# Shaping a minibinder against a DUF3408 protein

The starting design is a helical minibinder of 88 residues, resting mainly through helices 2, 3 and 5 on its target, a DUF3408 domain-containing protein from Bacteroidales.

Target: MSANVCREYPTPKRISAKIRRGTLEAYKQAFLVPAKLTDRRAVYLSRETQERADFVVRRLGDRDANLSSFVEHIVRAHLEDYAEEIEEWRNL

Starting design: SEEEKEELIRKLLRLLRRYGGSQYRVFKAAKESGALESIEDVIQAAALALSRAARRLNREELEEILEELNEFPPEVKEYLEEFIRENQ

The predicted pose of the binder on its target:
């Protein structure tokens, strides 16, 4: 990290424990909290993907989180993040 | 300043939305939860998010990110570039 004339920008040498924990907590709140699913329908994952997702949920998930809530949060976030692009692409 | 911090966050959110995959959502949630109190917090969270996202990007995408970093203050650009390269 080279020096700079801008004094408002510190030059940290490593990521602080505060940020490591904060981003972990943000990830948990985004993906690993329970979700109440109504009018549910089955979706199938490959065995390997399901096993890897189960591992994450068991290790990092809230007590009431499960594979279904994890997948729900991931897909919902993806759809929200790409909503504008999907609309554009649909009209191509 | 708070205005400078918020402008930096906006630029990083835009960059992460394009290239970050799930790291975009994690960075956004960190911002919304109040974890990004200082400019240093913002830079560190962004470095972590970009280094993780970069693992999934090809060379062309990485070059695009490095070019877009030119729109950031030089010290921020240098820190993020170094962190991305060190975590490849």
């Amino acid at each position: 990290m080279s020096a700079n004339v801008c004094r408002e920008y510190p030059t940290p040498k490593r990521i602080s424990a505060k940020i490591r924990r904060g981003t972990l907590e943000a990830y948990k709140q985004a993906f690993l909290v329970p979700a109440k699913l109504t009018d549910r329908r089955a979706v199938y994952l490959s065995r390997e993907t399901q096993e890897r997702a189960d591992f994450v949920v068991r290790r990092l998930g809230d007590r009431d989180a499960n594979l279904s809530s994890f997948v729900e949060h991931i897909v919902r976030a993806h759809l929200e993040d790409y909503a504008e692009e999907i609309e554009e692409w649909r009209n191509l | 300043s708070e205005e400078e911090k918020e402008e930096l966050i906006r630029k990083l959110l835009r960059l992460l939305r394009r290239y970050g995959g799930s790291q975009y959502r994690v960075f956004k949630a960190a911002k919304e939860s109040g974890a990004l109190e200082s400019i240093e917090d913002v830079i560190q969270a962004a470095a972590l998010a970009l280094s993780r996202a970069a693992r999934r990007l090809n060379r062309e995408e990485l070059e695009e990110i490095l070019e877009e970093l030119n729109e950031f203050p030089p010290e921020v650009k240098e820190y993020l570039e170094e962190f991305i390269r060190e975590n490849q």

Binder helix 2 lies against a helical face of the target that includes Phe31 and Asp81. Helix 3 follows the target from Tyr9 to Ile19, and helix 5 meets the same stretch around Tyr9 and Ile15. None of these binders has been made or assayed; all structures and binding effects are computed.

## P74E

Q: Binder Pro74, in helix 5, has no lasting contact with the target. What does glutamate do here?

A: Predicted binding is unchanged, and the starting design remains the parent, the best so far. Glutamate finds no partner either.

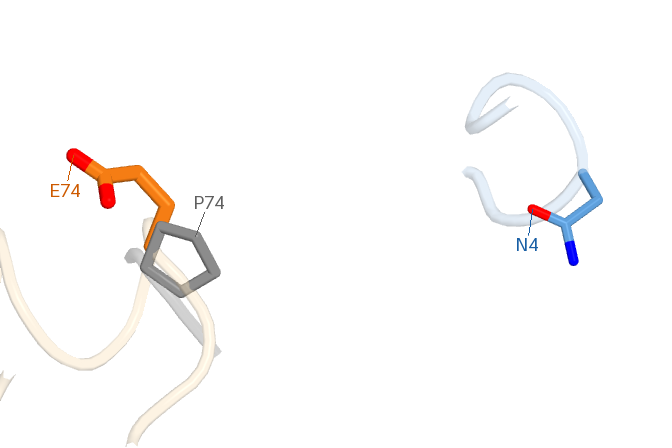
P74E, with the old side chain gray, the new one orange and target Asn4 blue. The close-ups each come from a single predicted structure, whose polar contacts are dashed; the text counts only contacts that most of the models share.

## Q44V

Q: Binder Gln44, in helix 3, rests against target Pro12, Ile15 and Ile19 and hydrogen-bonds to the side chain and backbone of Ser16. Can valine stand in?

A: The mutation is predicted to impair binding and is dropped. No reliable pose emerges, but valine's side chain cannot form those hydrogen bonds, a likely cost.

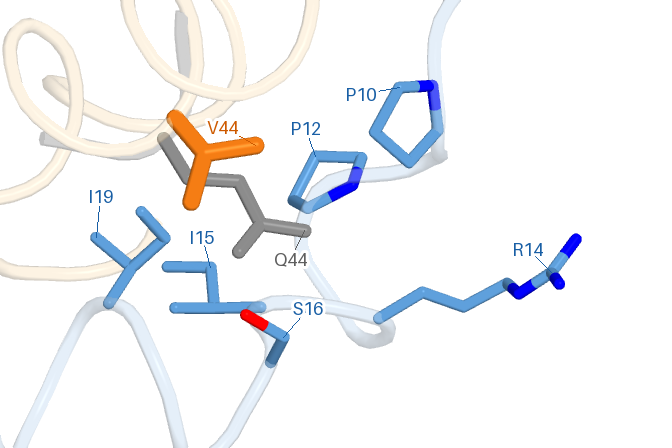
Q44V with target Pro12, Ile15, Ser16 and Ile19.

## E82K

Q: Binder Glu82, in helix 5, makes no steady target contact. Does reversing its charge matter?

A: The predicted effect is neutral, so the parent stays. Lysine also leaves the target alone.

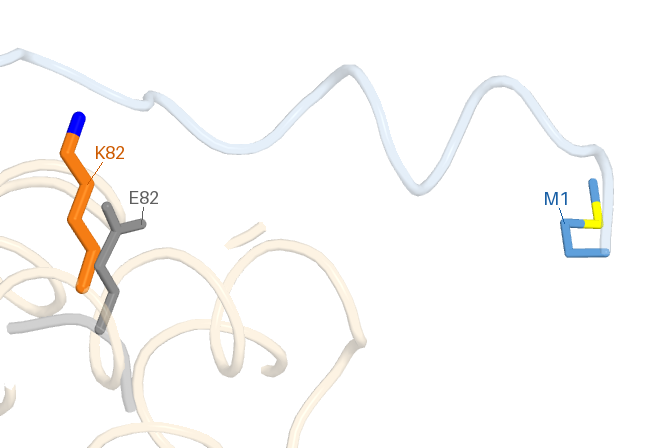
E82K with target Met1.

## E78K

Q: One turn away, binder Glu78 also lacks a target partner. What about lysine here?

A: Predicted binding holds level, and Glu78 stays. Lysine makes no lasting contact, while binder Glu75 leaves target Tyr9 at little apparent cost.

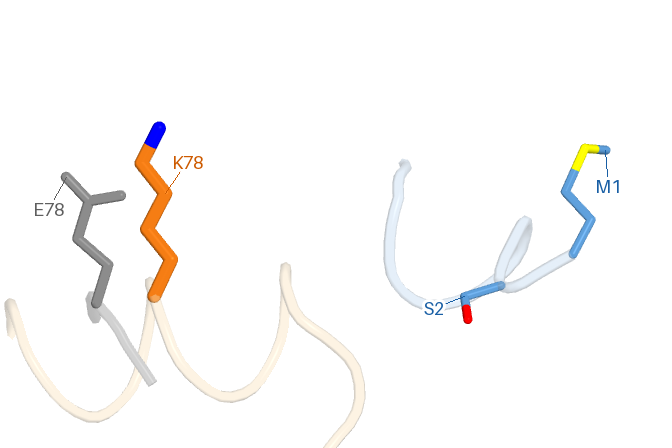
E78K with target Met1 and Ser2.

## Y24E

Q: Binder Tyr24, in helix 2, leans on target Asp81. What follows when the ring becomes an acid?

A: The swap is computed to be neutral and is not kept. The contact disappears, as does the salt bridge from binder Arg25 to target Asp81, suggesting that neither is essential.

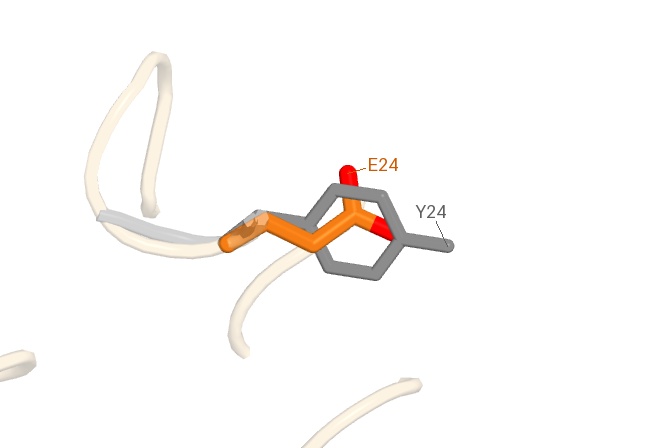
Y24E, with the old binder laid onto the new pose.

## E75D

Q: Binder Glu75, in helix 5, touches target Tyr9. What does shortening it do?

A: It is expected neither to help nor to hurt, so the parent stands. Aspartate instead forms a salt bridge with target Arg7, perhaps an even trade.

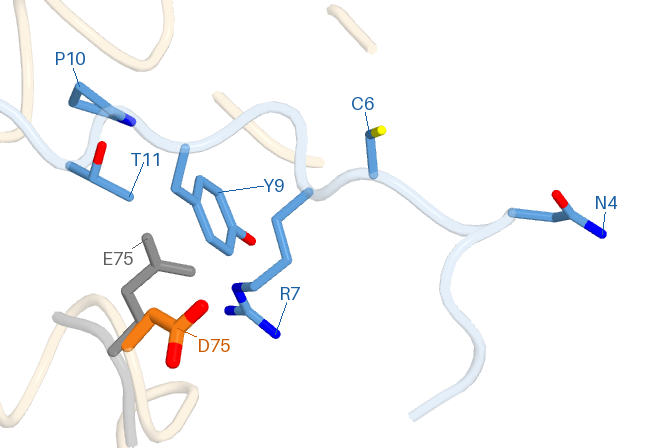
E75D with target Cys6, Arg7 and Tyr9.

## F83V

Q: Binder Phe83, in helix 5, lies against target Ile15. How does a smaller hydrophobic residue fare?

A: Predicted binding is about the same, and Phe83 stays. Valine loses the contact, so the ring seems dispensable in this parent.

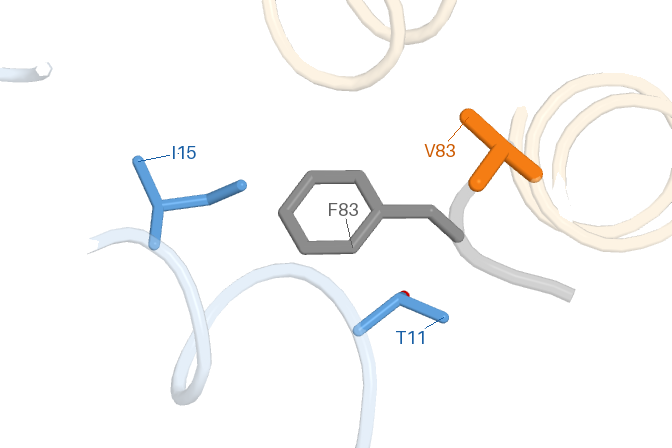
F83V with target Thr11 and Ile15.

## R25H

Q: Binder Arg25, in helix 2, lies across target Phe31 and Ala77 and forms salt bridges with Glu80 and Asp81. What happens with histidine?

A: The mutation is predicted to improve binding, and this variant becomes the parent. Histidine keeps the nonpolar contacts and hydrogen-bonds to target Asp81. A compact polar ring may fit better than a long, flexible cation. Elsewhere, binder Glu4 no longer sits near the like charge of target Glu8, which may contribute.

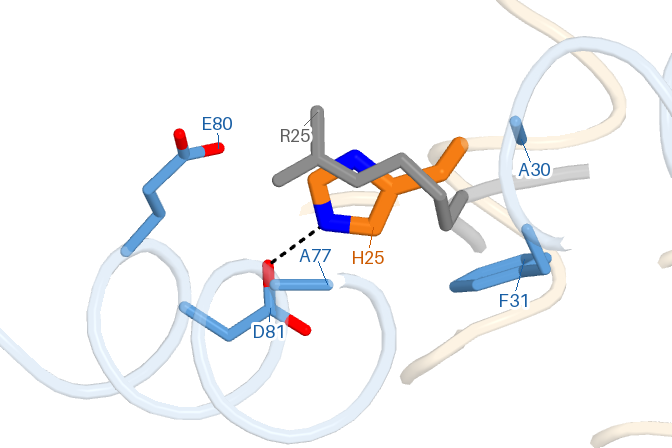
R25H with target Phe31, Ala77, Glu80 and Asp81.

## L36D

Q: Binder Leu36, in the loop before helix 3, has no steady target contact. What does aspartate bring?

A: The predicted effect is negative, so leucine stays. Aspartate only grazes target Lys18. Despite some new packing elsewhere, binder Glu37 loses its salt bridge to target Lys18, and binder Gln44 its bond to the target's Ser16 side chain. Leucine may help hold the loop in shape.

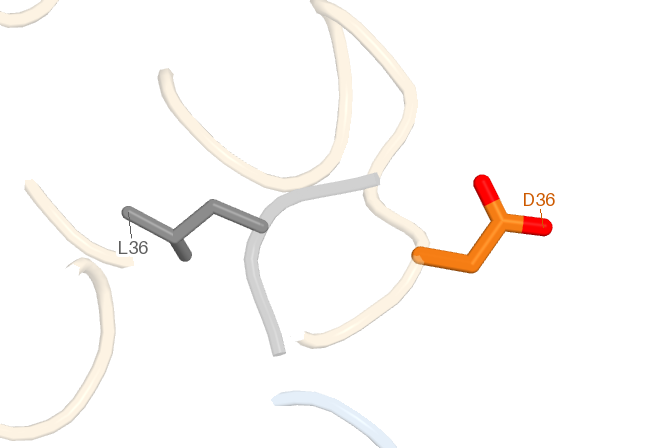
L36D, with the old binder laid onto the new pose.

## L48Y

Q: In this parent, binder Leu48 of helix 3 meets target Ile15. How does tyrosine compare?

A: It is expected to hurt binding and is set aside. The pose is too uncertain to show why, though the larger, rigid ring may fit poorly.

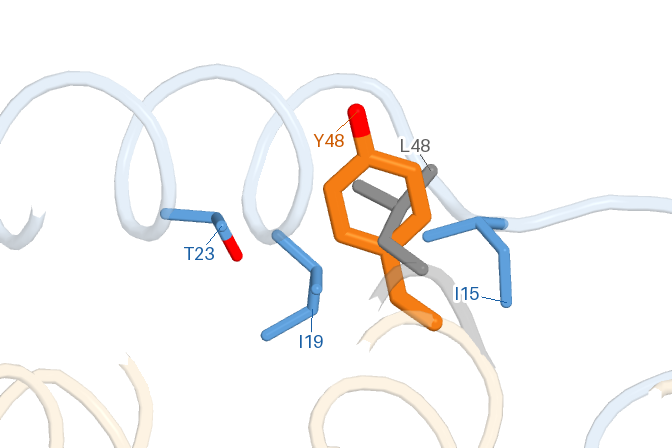
L48Y with target Ile15, Ile19 and Thr23.

## E40Y

Q: Binder Glu40, in helix 3, sits against target Pro10 and Pro12. What does an aromatic ring do beside these prolines?

A: Predicted binding is sharply reduced, and Glu40 stays. The variant cannot be placed with confidence, so crowding of the target loop is only a guess.

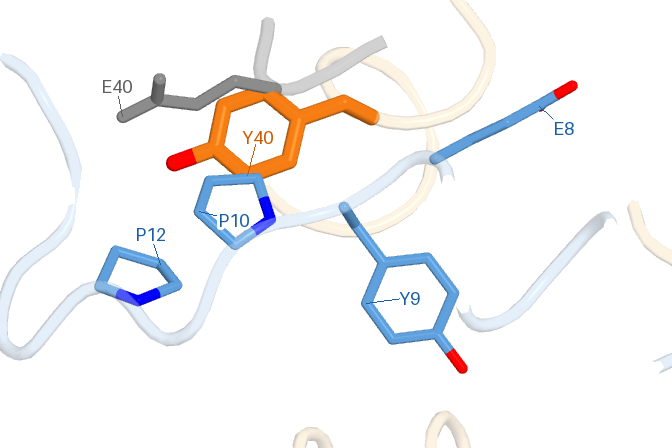
E40Y with target Glu8, Tyr9, Pro10 and Pro12.

## H25Y

Q: Binder His25 touches target Phe31 and Ala77 and hydrogen-bonds to Asp81. What if its ring is larger?

A: Tyrosine is computed to be unfavorable, so histidine remains. It keeps target Phe31 but exchanges Ala77 and Asp81 for packing and a hydrogen bond with His78. Binder Arg17 and Tyr24 regain contacts, apparently without compensating. As with arginine, the side chain may be too long.

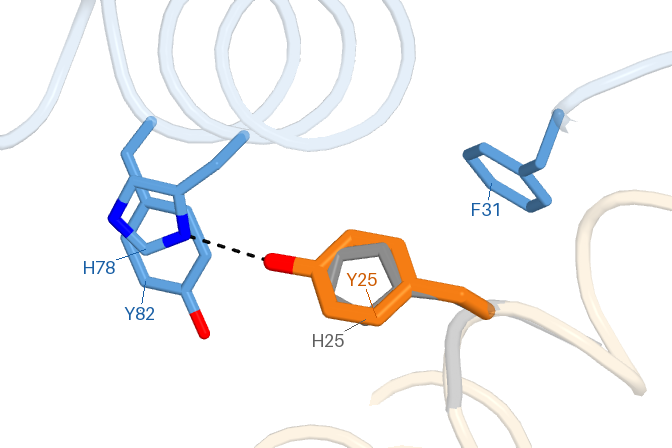
H25Y with target Phe31, His78 and Tyr82, the old binder overlaid on the new pose.

## A35V

Q: Binder Ala35, in the loop before helix 3, just brushes target Lys18 and Ile19. What does valine change?

A: It is expected to help binding and joins R25H in the parent. Valine settles against target Lys18 and Gly22, and binder Val26 gains contact with target Ala26. Glycine has no side chain and probably leaves a hollow for the added methyl groups.

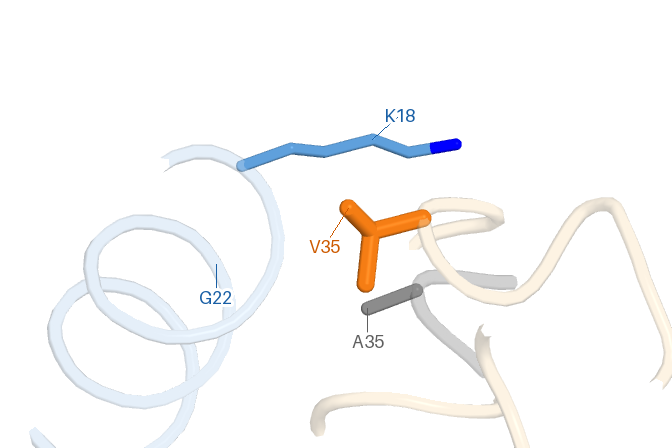
A35V with target Lys18 and Gly22.

## D41E

Q: Binder Asp41, in helix 3, forms a salt bridge with target Lys18 and touches Ile19. Does an extra methylene matter?

A: The predicted effect is strongly negative, and Asp41 stays. Glutamate keeps both partners, but binder Val35 loses target Lys18 and binder Leu48 loses target Ile15. The longer acid may preserve its bridge by pushing neighboring surfaces apart.

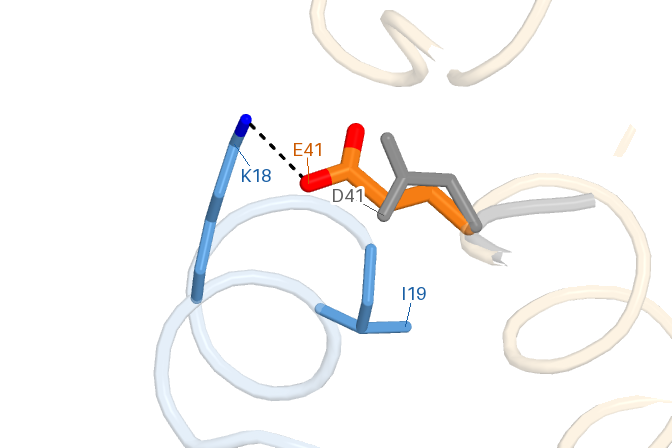
D41E with target Lys18 and Ile19, the old binder overlaid on the new pose.

## E37D

Q: Binder Glu37 pairs with the same target lysine from the loop. What if this acid is shortened?

A: Predicted binding is unchanged, as is the parent. Aspartate retains the salt bridge, perhaps because a loop adjusts more easily than a helix.

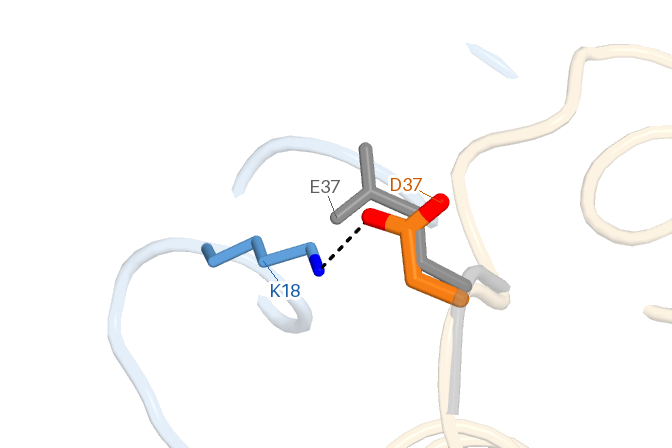
E37D with target Lys18.

## A45L

Q: Binder Ala45, in helix 3, scarcely reaches target Ile19 and Thr23. What comes of extending it to leucine?

A: The mutation is computed to be neutral and is not carried forward. Leucine does nestle against both residues, and the contacts do not explain why this brings no gain.

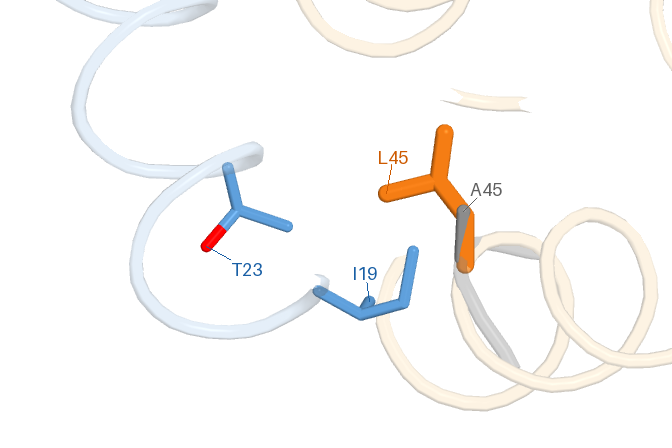
A45L with target Ile19 and Thr23, the old binder overlaid on the new pose.

## A29K

Q: Binder Ala29, in helix 2, touches target Ala26. How does a long, charged side chain fare?

A: Predicted binding is improved, and A29K enters the parent. Lysine stretches along target Ala26, Gln29 and Ala30, while binder Glu75 picks up target Cys6. No salt bridge appears, so lysine's hydrocarbon stem probably matters more than its charge.

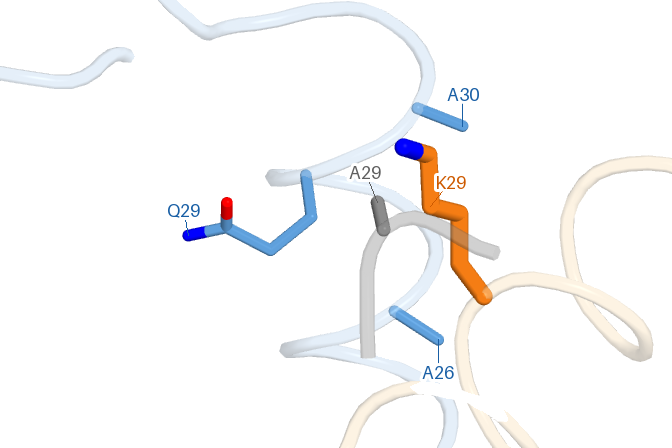
A29K with target Ala26, Gln29 and Ala30.

## F83E

Q: Binder Phe83 now contacts target Lys13 as well as Ile15. What does an acid do there?

A: It is predicted to impair binding and is dropped. Glutamate touches Ile15 without pairing with Lys13. Binder helix 1 gains contacts, but binder Val35 loses target Lys18. Since valine is tolerated in the starting design, charge beside a nonpolar residue is a likelier cause than the missing ring.

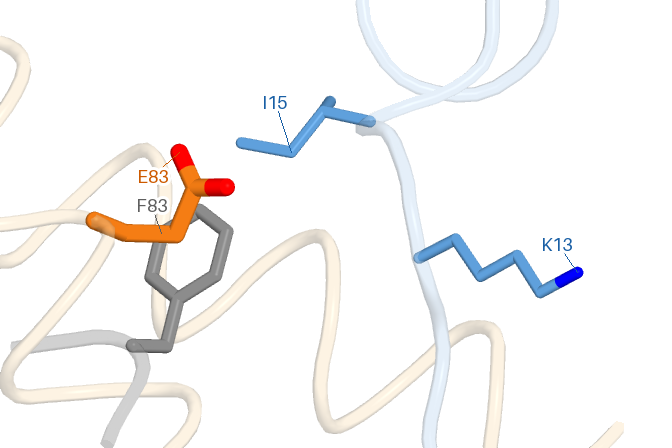
F83E with target Lys13 and Ile15.

## E82K in the current parent

Q: Binder Glu82 still has no steady target contact. Does lysine act differently in this background?

A: The predicted effect is again neutral, and the parent stays. Lysine remains unengaged, while binder Ile43 gains target Pro12 and binder Glu75 loses target Cys6.

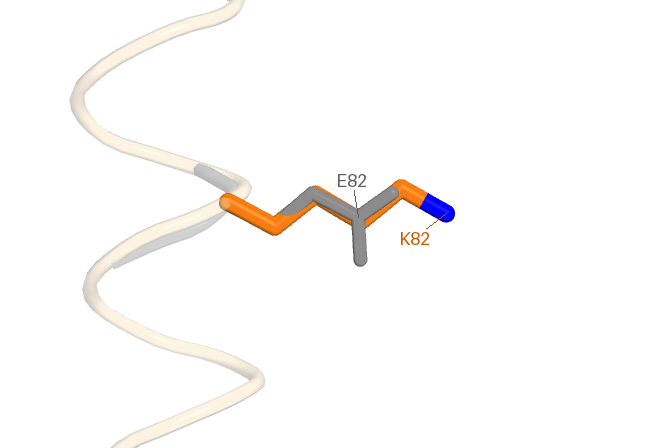
E82K, with the old binder laid onto the new pose.

## What this target wants

The best design carries R25H, A29K and A35V. It is predicted to bind far better than the start, with a confidently modelled interface.

Final design: SEEEKEELIRKLLRLLRRYGGSQYHVFKKAKESGVLESIEDVIQAAALALSRAARRLNREELEEILEELNEFPPEVKEYLEEFIRENQ

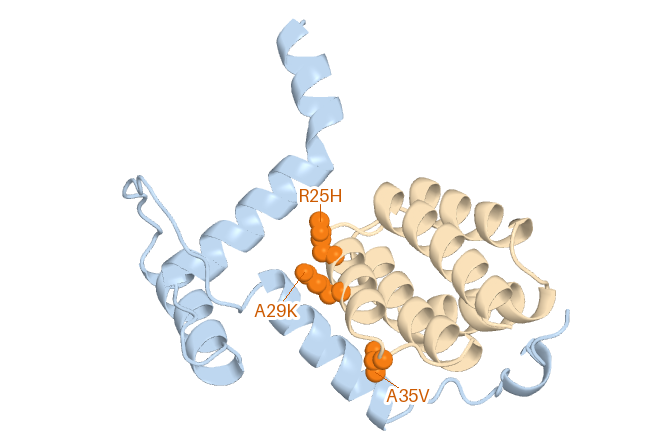
The final complex, with the target pale blue, the binder pale orange and the mutated side chains as orange spheres.

On binder helix 2, the predictions favor a compact polar ring at position 25, against target Phe31, Ala77 and Asp81, and a long side chain at 29, along target Ala26 to Ala30. In the following binder loop, they favor a small branched hydrophobe at 35, over target Gly22, and accept either acid at 37.

Binder helix 3 appears least forgiving. The predictions favor keeping Gln44 for its hydrogen bonds to target Ser16, the short Asp41 for target Lys18, and Leu48 for target Ile15. Binder helix 5 covers target Tyr9 and Ile15 and tolerates more, though position 83 fares better nonpolar.

The predictions argue against tyrosine at binder positions 25, 40 and 48, acids at 36 and 83, and a longer acid at 41. Changing charge at binder positions 74, 78 and 82, which lack steady target contacts, is expected to gain nothing.